Side-chain swaps in a minibinder against a Phenylobacterium response regulator

The target was a response regulator from Phenylobacterium: MARILLVEDEADIRELIEDAFAERGLELRSAASDRAAYEILEAEAGGYELLITDINLGEGTTGFDVARRARQLNGSLRVIYITGHAAHMGRFGVDGGEMFPKPFRPAELAERAVQVLDIGARDLPPQDAPPN

The starting minibinder was: MEFSREERELLRKIGRKFGNSEHVREQLSGLDKEELDKIVRNNGRRLSENFEKGDEESIEELRKKYDLSDEETEILRKVIKKFNEMKKQ

Predicted structure:
Amino acid sequence: MARILLVEDEADIRELIEDAFAERGLELRSAASDRAAYEILEAEAGGYELLITDINLGEGTTGFDVARRARQLNGSLRVIYITGHAAHMGRFGVDGGEMFPKPFRPAELAERAVQVLDIGARDLPPQDAPPN
Amino acid sequence: MEFSREERELLRKIGRKFGNSEHVREQLSGLDKEELDKIVRNNGRRLSENFEKGDEESIEELRKKYDLSDEETEILRKVIKKFNEMKKQ
């Protein structure tokens, strides 16, 4: 089961990202449009831990709109926004979502996804909770 | 392969844009030769898939990707039909 939903309308970009995630063993579900993303989210939002979306998705609504709907359906969902704008610096946007600037290396995005999901730490037993 | 003059010209237009990675480089950084080769391979795979499928969605995807006019799109329909007929050999 994929834990990450990617929304990216440019096929060349989307497929390079998919390849980078596959090289890391990360299972990724992809949507090529806001409408495809909404369809997936309405059916499965509770199954995802991370939404990665380009802010500009061509015609229609934006990645902000997709994330808003996603969080309505899954309040614990983490979000990374891919942005070519002044996305200086801040690792978190207005809604708490993290900004990831263009241009970027696909491998860096995959690496950040691992960090956000805490995937390495999830392979270890929790150490801060008393055992039962 | 027996394509008309118009069909060959369309195929040459597609070929000129086939390996173009400018739009990718505007959005991605640090692409090495292997990644650039992936773009070419992925473009080829998508082109082949769209030709094999040949439905209106596939034709619209190709129209947008290669910036085809309405006239060029009609020529594309003929090329796809011929391509699929030859594959039945």

However plausible they may seem, the structures and binding effects described here were computed, not measured.

1. The first trial combined Q27V and S29M. Binder Q27, in helix 2, lay against target I13 and K102 and hydrogen-bonded to K102, while binder S29, in the following loop, rested on target P103. Both made backbone hydrogen bonds with target F104. The variant was predicted to bind worse, so the starting design remained the current lead. No reliable arrangement of the complex emerged, and neither swap could be singled out.

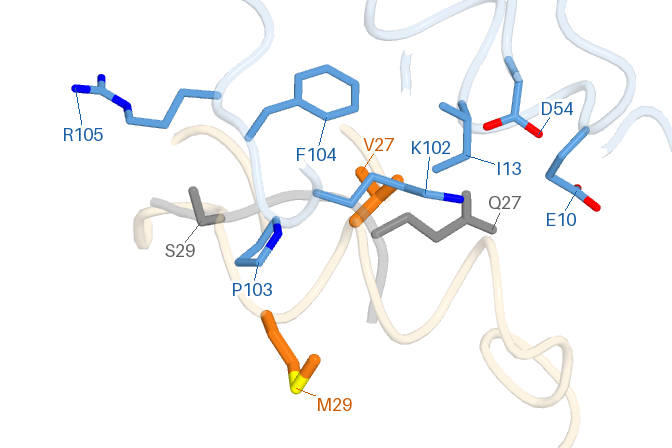
Q27V and S29M near target I13, K102, P103 and F104, with old side chains in gray, new ones in orange and target residues in blue. Each close-up shows one of several predicted models, with close polar atoms joined by dashes; the description keeps to bonds found in a majority of the models.

2. E26D shortened an acidic side chain in binder helix 2 that only grazed target P103. The ranking was essentially unchanged, and the swap was not kept. Aspartate grazed the same proline, and binder S29 gained a hydrogen bond to the backbone of target F104. The position was probably too peripheral for the length of its acid to matter.

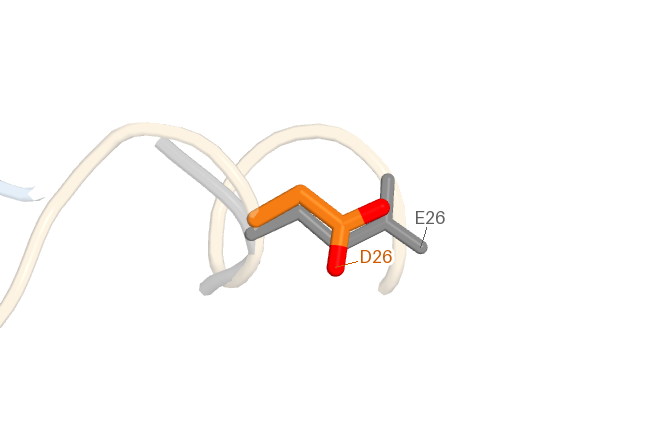
E26D, with no target residue near enough to be drawn.

3. S29G removed the binder loop side chain that rested on target P103. This was predicted to strengthen binding greatly, and the variant became the current lead. Glycine only brushed target P103 and R105, without the backbone bond to F104. Binder L28 left target L16 but gained a backbone hydrogen bond to target R105, while binder E35 settled against L16 and formed a salt bridge with R105. Glycine's conformational freedom may have let the loop and its neighbors fit the target better.

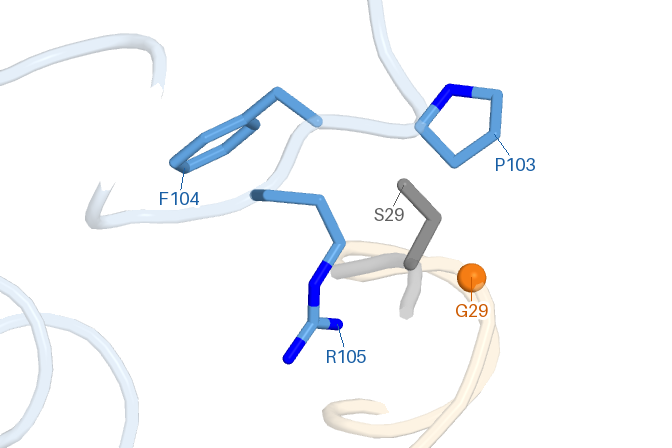
S29G beside target P103, F104 and R105.

4. Q27Y was paired with N43R. Binder Q27 still contacted target I13, K102 and F104, and binder N43, in helix 3, hydrogen-bonded to target D12. The pair ranked far lower than the current lead and was dropped. The variant could not be placed reliably on the target. Both swaps added bulk at the interface, but this trial alone could not apportion the loss between them.

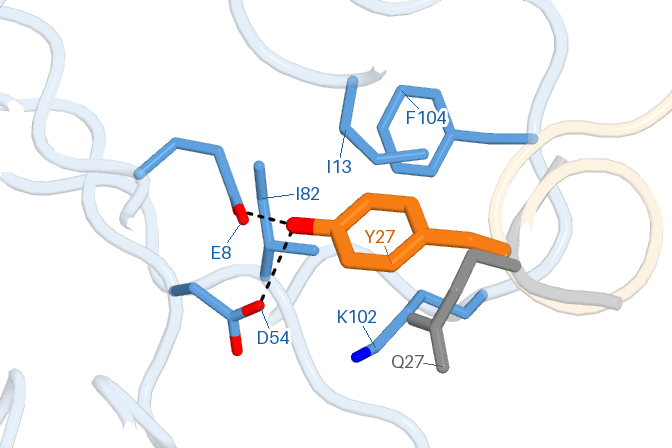
Q27Y among target I13, D54, K102 and F104.

5. G30Q and N42I were made together. In the binder loop, the backbone of G30 hydrogen-bonded to target R105; in helix 3, N42 lay against target E15 and hydrogen-bonded to it. The calculation strongly disfavored the combination, which was discarded. Its contacts were uncertain. Glutamine may have restricted the loop, or isoleucine may have left the target's carboxylate short of a polar partner.

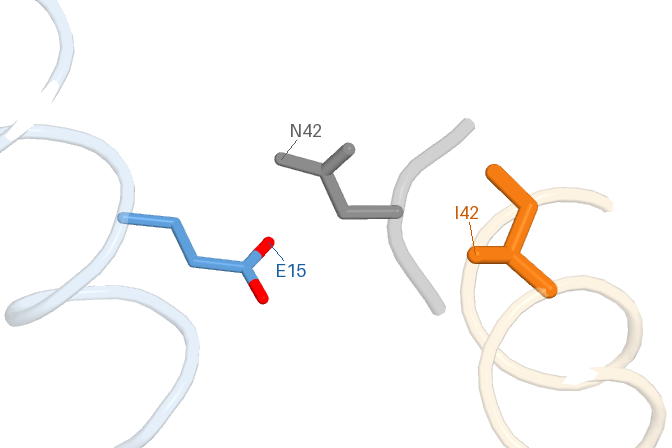
N42I near target E15, with the variant laid onto the earlier design's pose.

6. R46N replaced an arginine in binder helix 3 that leaned on target A11 and formed salt bridges with target D12 and E15. Binding was predicted to weaken sharply, and arginine stayed. The model gave no dependable complex, but a short, neutral amide presumably could not engage these acids as the long arginine had.

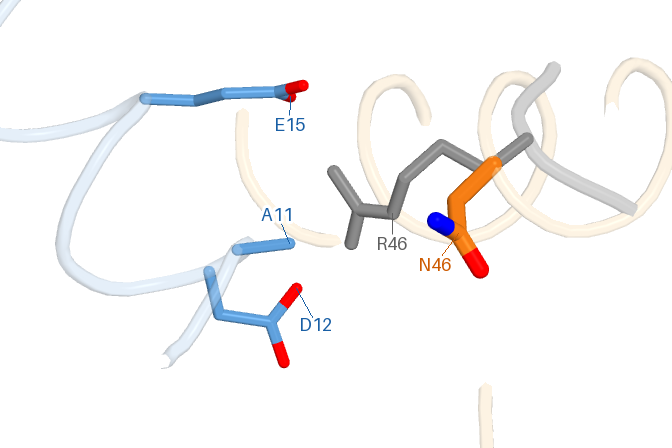
R46N near target A11, D12 and E15, superimposed on the earlier design's pose.

7. R46P put proline at the same binder position, where arginine met target A11, D12 and E15. The variant ranked far lower and was set aside. Its binding mode was unresolved. Proline cannot form salt bridges and, lacking a backbone amide hydrogen, may also have distorted helix 3.

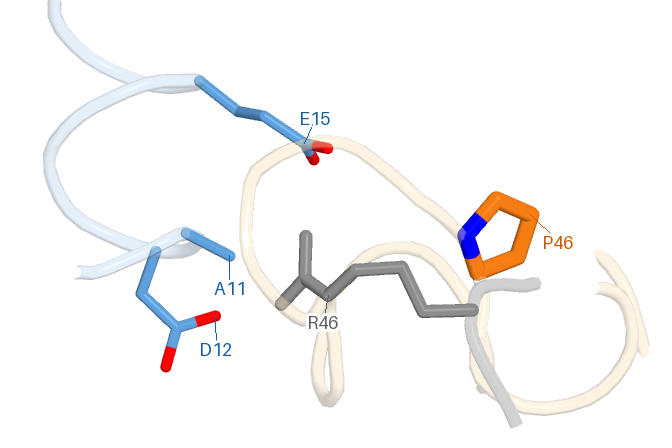
R46P overlaid on the earlier design's pose, with target A11, D12 and E15.

8. This trial joined E35D in binder helix 3 with K65D in helix 4. E35 had touched target L16 and paired with target R105, while K65 had formed salt bridges with target E10 and D12. The variant was predicted to bind better, and both swaps entered the current lead. Those salt bridges were gone, with D35 only skimming target L16 and D65 target A11. Binder L28 now nestled against target I13 and L16, and binder G29 made a backbone bond with target F104. Binder L28 and G30 lost their backbone bonds to target R105, and binder K38 lost contact with target D19. A better-seated loop may have outweighed the losses, though neither swap could be credited alone.

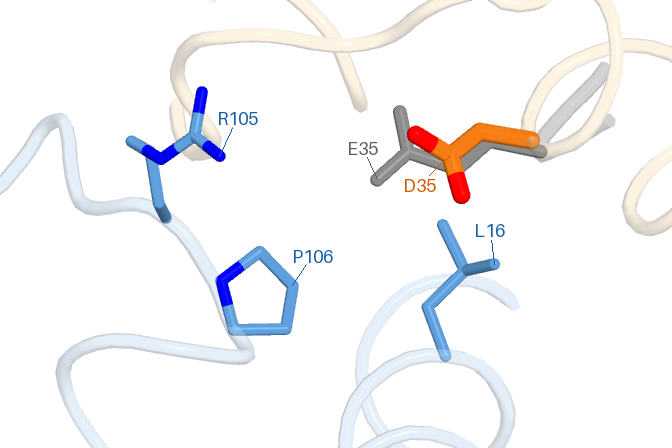
E35D with target L16, R105 and P106.

9. H23K and N42R changed a histidine in binder helix 2 that touched target E10 and the asparagine in helix 3 that hydrogen-bonded to target E15. Together they were predicted to weaken binding, and neither was retained. K23 formed a salt bridge with target E10, and R42 formed one with target D19 while still touching E15. Binder K38 turned from target L16 and E23 to D19, and binder R45 lost its bridge to target E15. The new ion pairs apparently did not repay the contacts that were displaced.

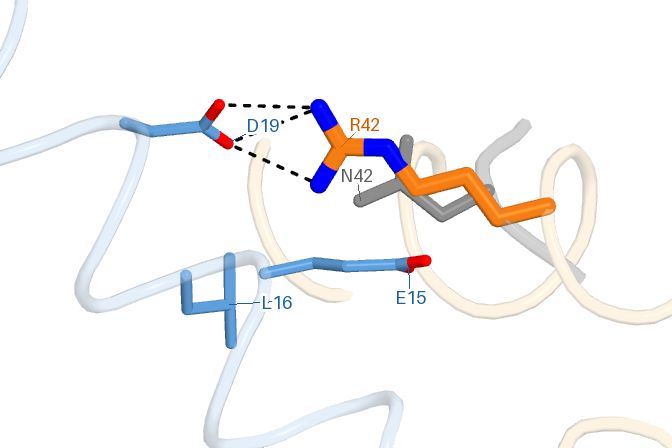
N42R with target E15, L16 and D19.

10. R46D reversed the charge of the binder arginine that lay along target A11 and E15 and bridged to D12 and E15. The swap was strongly disfavored by the calculation, leaving the current lead as it was. No trustworthy structure was obtained, but an aspartate facing these acids would probably be repelled.

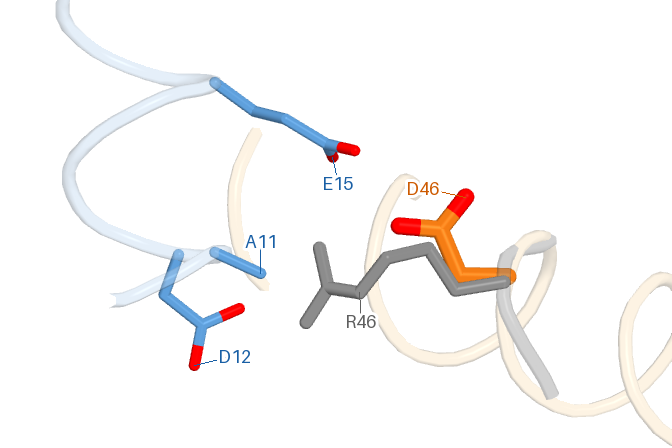
R46D with target A11, D12 and E15, shown in the earlier design's pose.

11. K38G removed a lysine in binder helix 3 that lay across target L16 and paired with target E23. The variant was predicted to bind much worse and was not carried forward. Its position on the target was uncertain. Glycine offers neither lysine's hydrocarbon stem nor its charge, and the flexibility that seemed to suit the loop may have destabilized a helix.

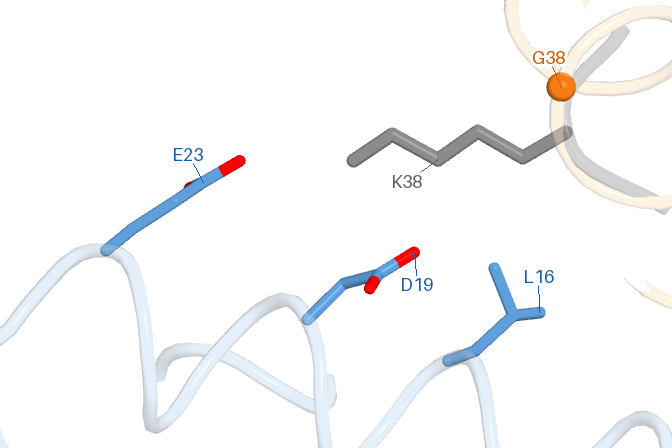
K38G laid onto the earlier design's pose, near target L16, D19 and E23.

12. R46K exchanged one basic residue for another at the binder position contacting target A11, D12 and E15. It ranked far lower, and the current lead stood. The new contacts could not be assigned with confidence. Positive charge alone seemed insufficient, perhaps because lysine lacks the broad guanidinium group with which arginine can hydrogen-bond to neighboring carboxylates.

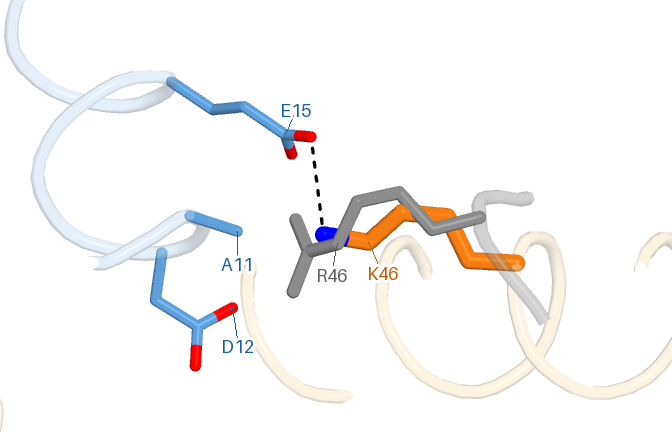
R46K beside target A11, D12 and E15.

13. D35F introduced an aromatic ring into binder helix 3, where aspartate made only glancing contact with target L16. A large weakening of binding was predicted, so aspartate was kept. There was no reliable complex to explain the result. Both acids had been accommodated here, which suggested that a nearby leucine did not make this a pocket for a bulky hydrophobic group.

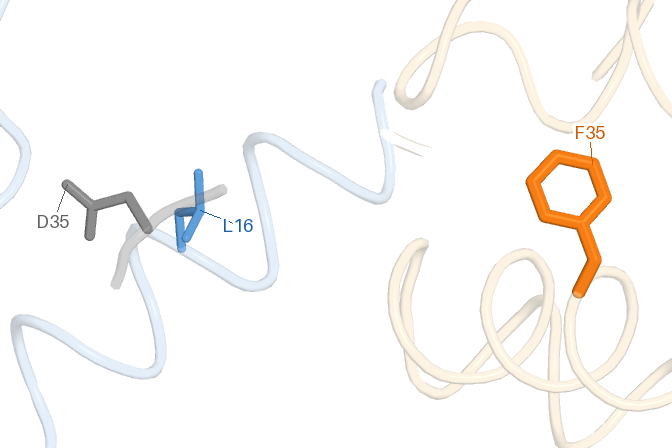
D35F near target L16, superimposed on the earlier design's pose.

14. Q27Y was next made alone, replacing the binder glutamine that touched target I13 and hydrogen-bonded to target K102 and, through its backbone, F104. The calculation strongly disfavored it, and glutamine remained. Tyrosine still lay against I13 and K102 and hydrogen-bonded to target D54, while binder H23 gained a hydrogen bond to target E10. The bonds to K102 and F104 were lost, however, suggesting that the grip on this target loop mattered more. This swap might also have been enough to account for trial 4.

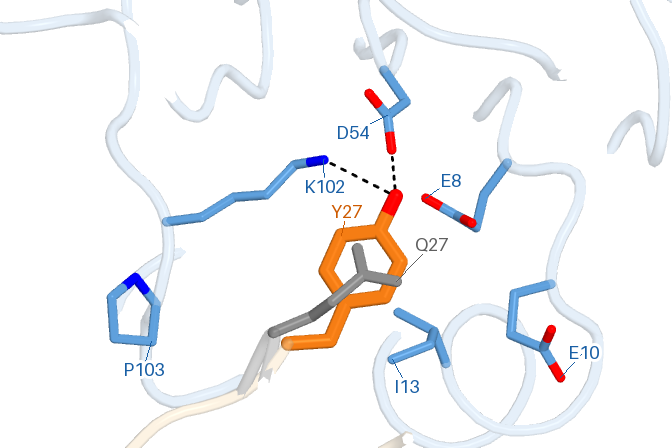
Q27Y with target E10, I13, D54 and K102.

15. N43R was likewise made alone, at the binder asparagine that hydrogen-bonded to target D12. It was predicted to strengthen binding and joined the current lead. Arginine lay against D12 and formed a salt bridge with it. Binder H23 gained a hydrogen bond to target E10 and binder K38 a bridge to target D19, while binder V24 lost contact with target I13. A charged partner probably suited this acidic helix better than a neutral amide, a benefit that Q27Y may have masked in trial 4.

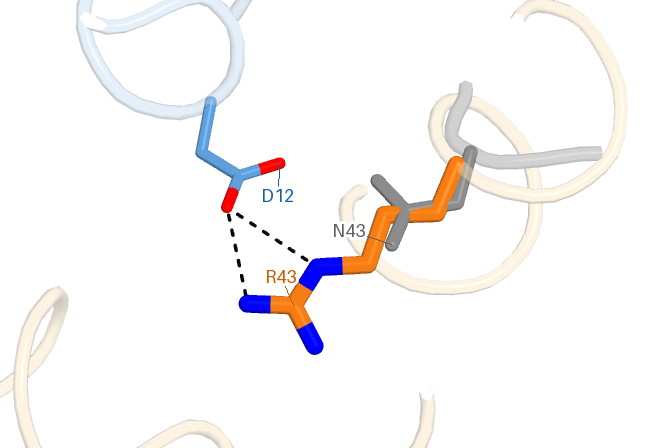
N43R beside target D12.

16. I39R placed arginine in binder helix 3 where isoleucine rested on target L16. The variant ranked far below the current lead and was dropped. Arginine reached instead to target D12, forming a salt bridge, and binder N42 gained a hydrogen bond to target D19. Binder V24 parted from target D12, binder K38 parted from target L16 and D19, and binder E34 came near the like-charged target E23. The added polar contacts probably could not make up for lost hydrophobic cover over L16.

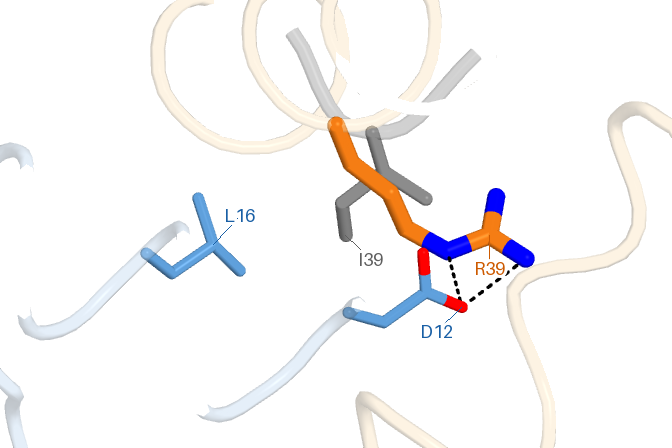
I39R with target D12 and L16.

17. R46H substituted histidine for the binder arginine that touched target A11 and bridged to target D12 and E15. The variant was predicted to bind worse and was not adopted. Histidine lay against E15 and hydrogen-bonded to it but no longer engaged A11 or D12, and binder K64 lost its hydrogen bond to the backbone of target A32. Keeping some hold on E15 may explain why the penalty was milder than for the other replacements at this position.

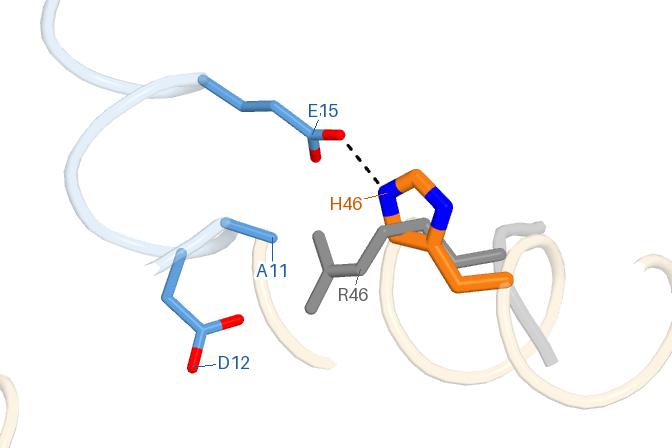
R46H beside target A11, D12 and E15.

The best design overall, from trial 15, carried S29G, E35D, N43R and K65D. It ranked far higher than the start and had a confidently predicted interface. Its sequence was: MEFSREERELLRKIGRKFGNSEHVREQLGGLDKEDLDKIVRNRGRRLSENFEKGDEESIEELRKDYDLSDEETEILRKVIKKFNEMKKQ

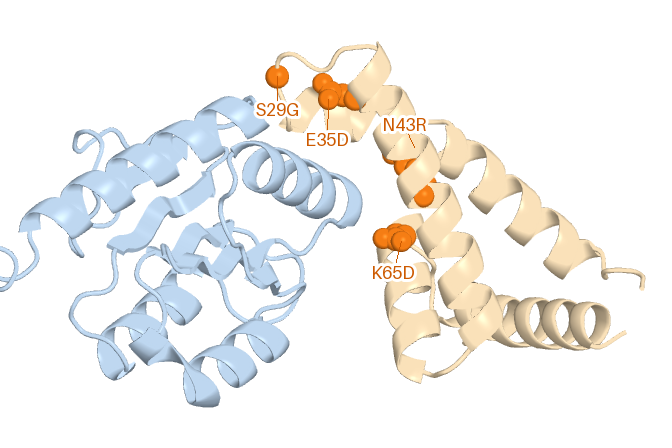
The whole final complex, with the target in pale blue, the binder in pale orange and side chains that differ from the start as orange spheres.

Taken together, the predictions favored a binder that met the target's acidic helix with well-placed basic and polar groups. Binder R46 spanned target D12 and E15, and every replacement tried, even lysine, ranked lower. Binder R43 paired with target D12, while binder N42 and R45 engaged target E15. The hydrophobic patch nearby called for aliphatic side chains: binder L28 against target I13, L16, F104 and P106, with binder I39 and the stem of K38 over L16. Along the target loop from K102 to F104, the calculation favored glutamine at binder position 27 and glycine at 29, both making backbone bonds to F104. Aspartates at binder positions 35 and 65 were favored as a pair, despite making little direct contact.

The predictions argued against aromatic bulk at binder positions 27 and 35, glycine at 38 and arginine at 39. Extra positive charge was not favored everywhere, even on this acidic surface: variants whose new salt bridges came with lost contacts on target L16 ranked lower.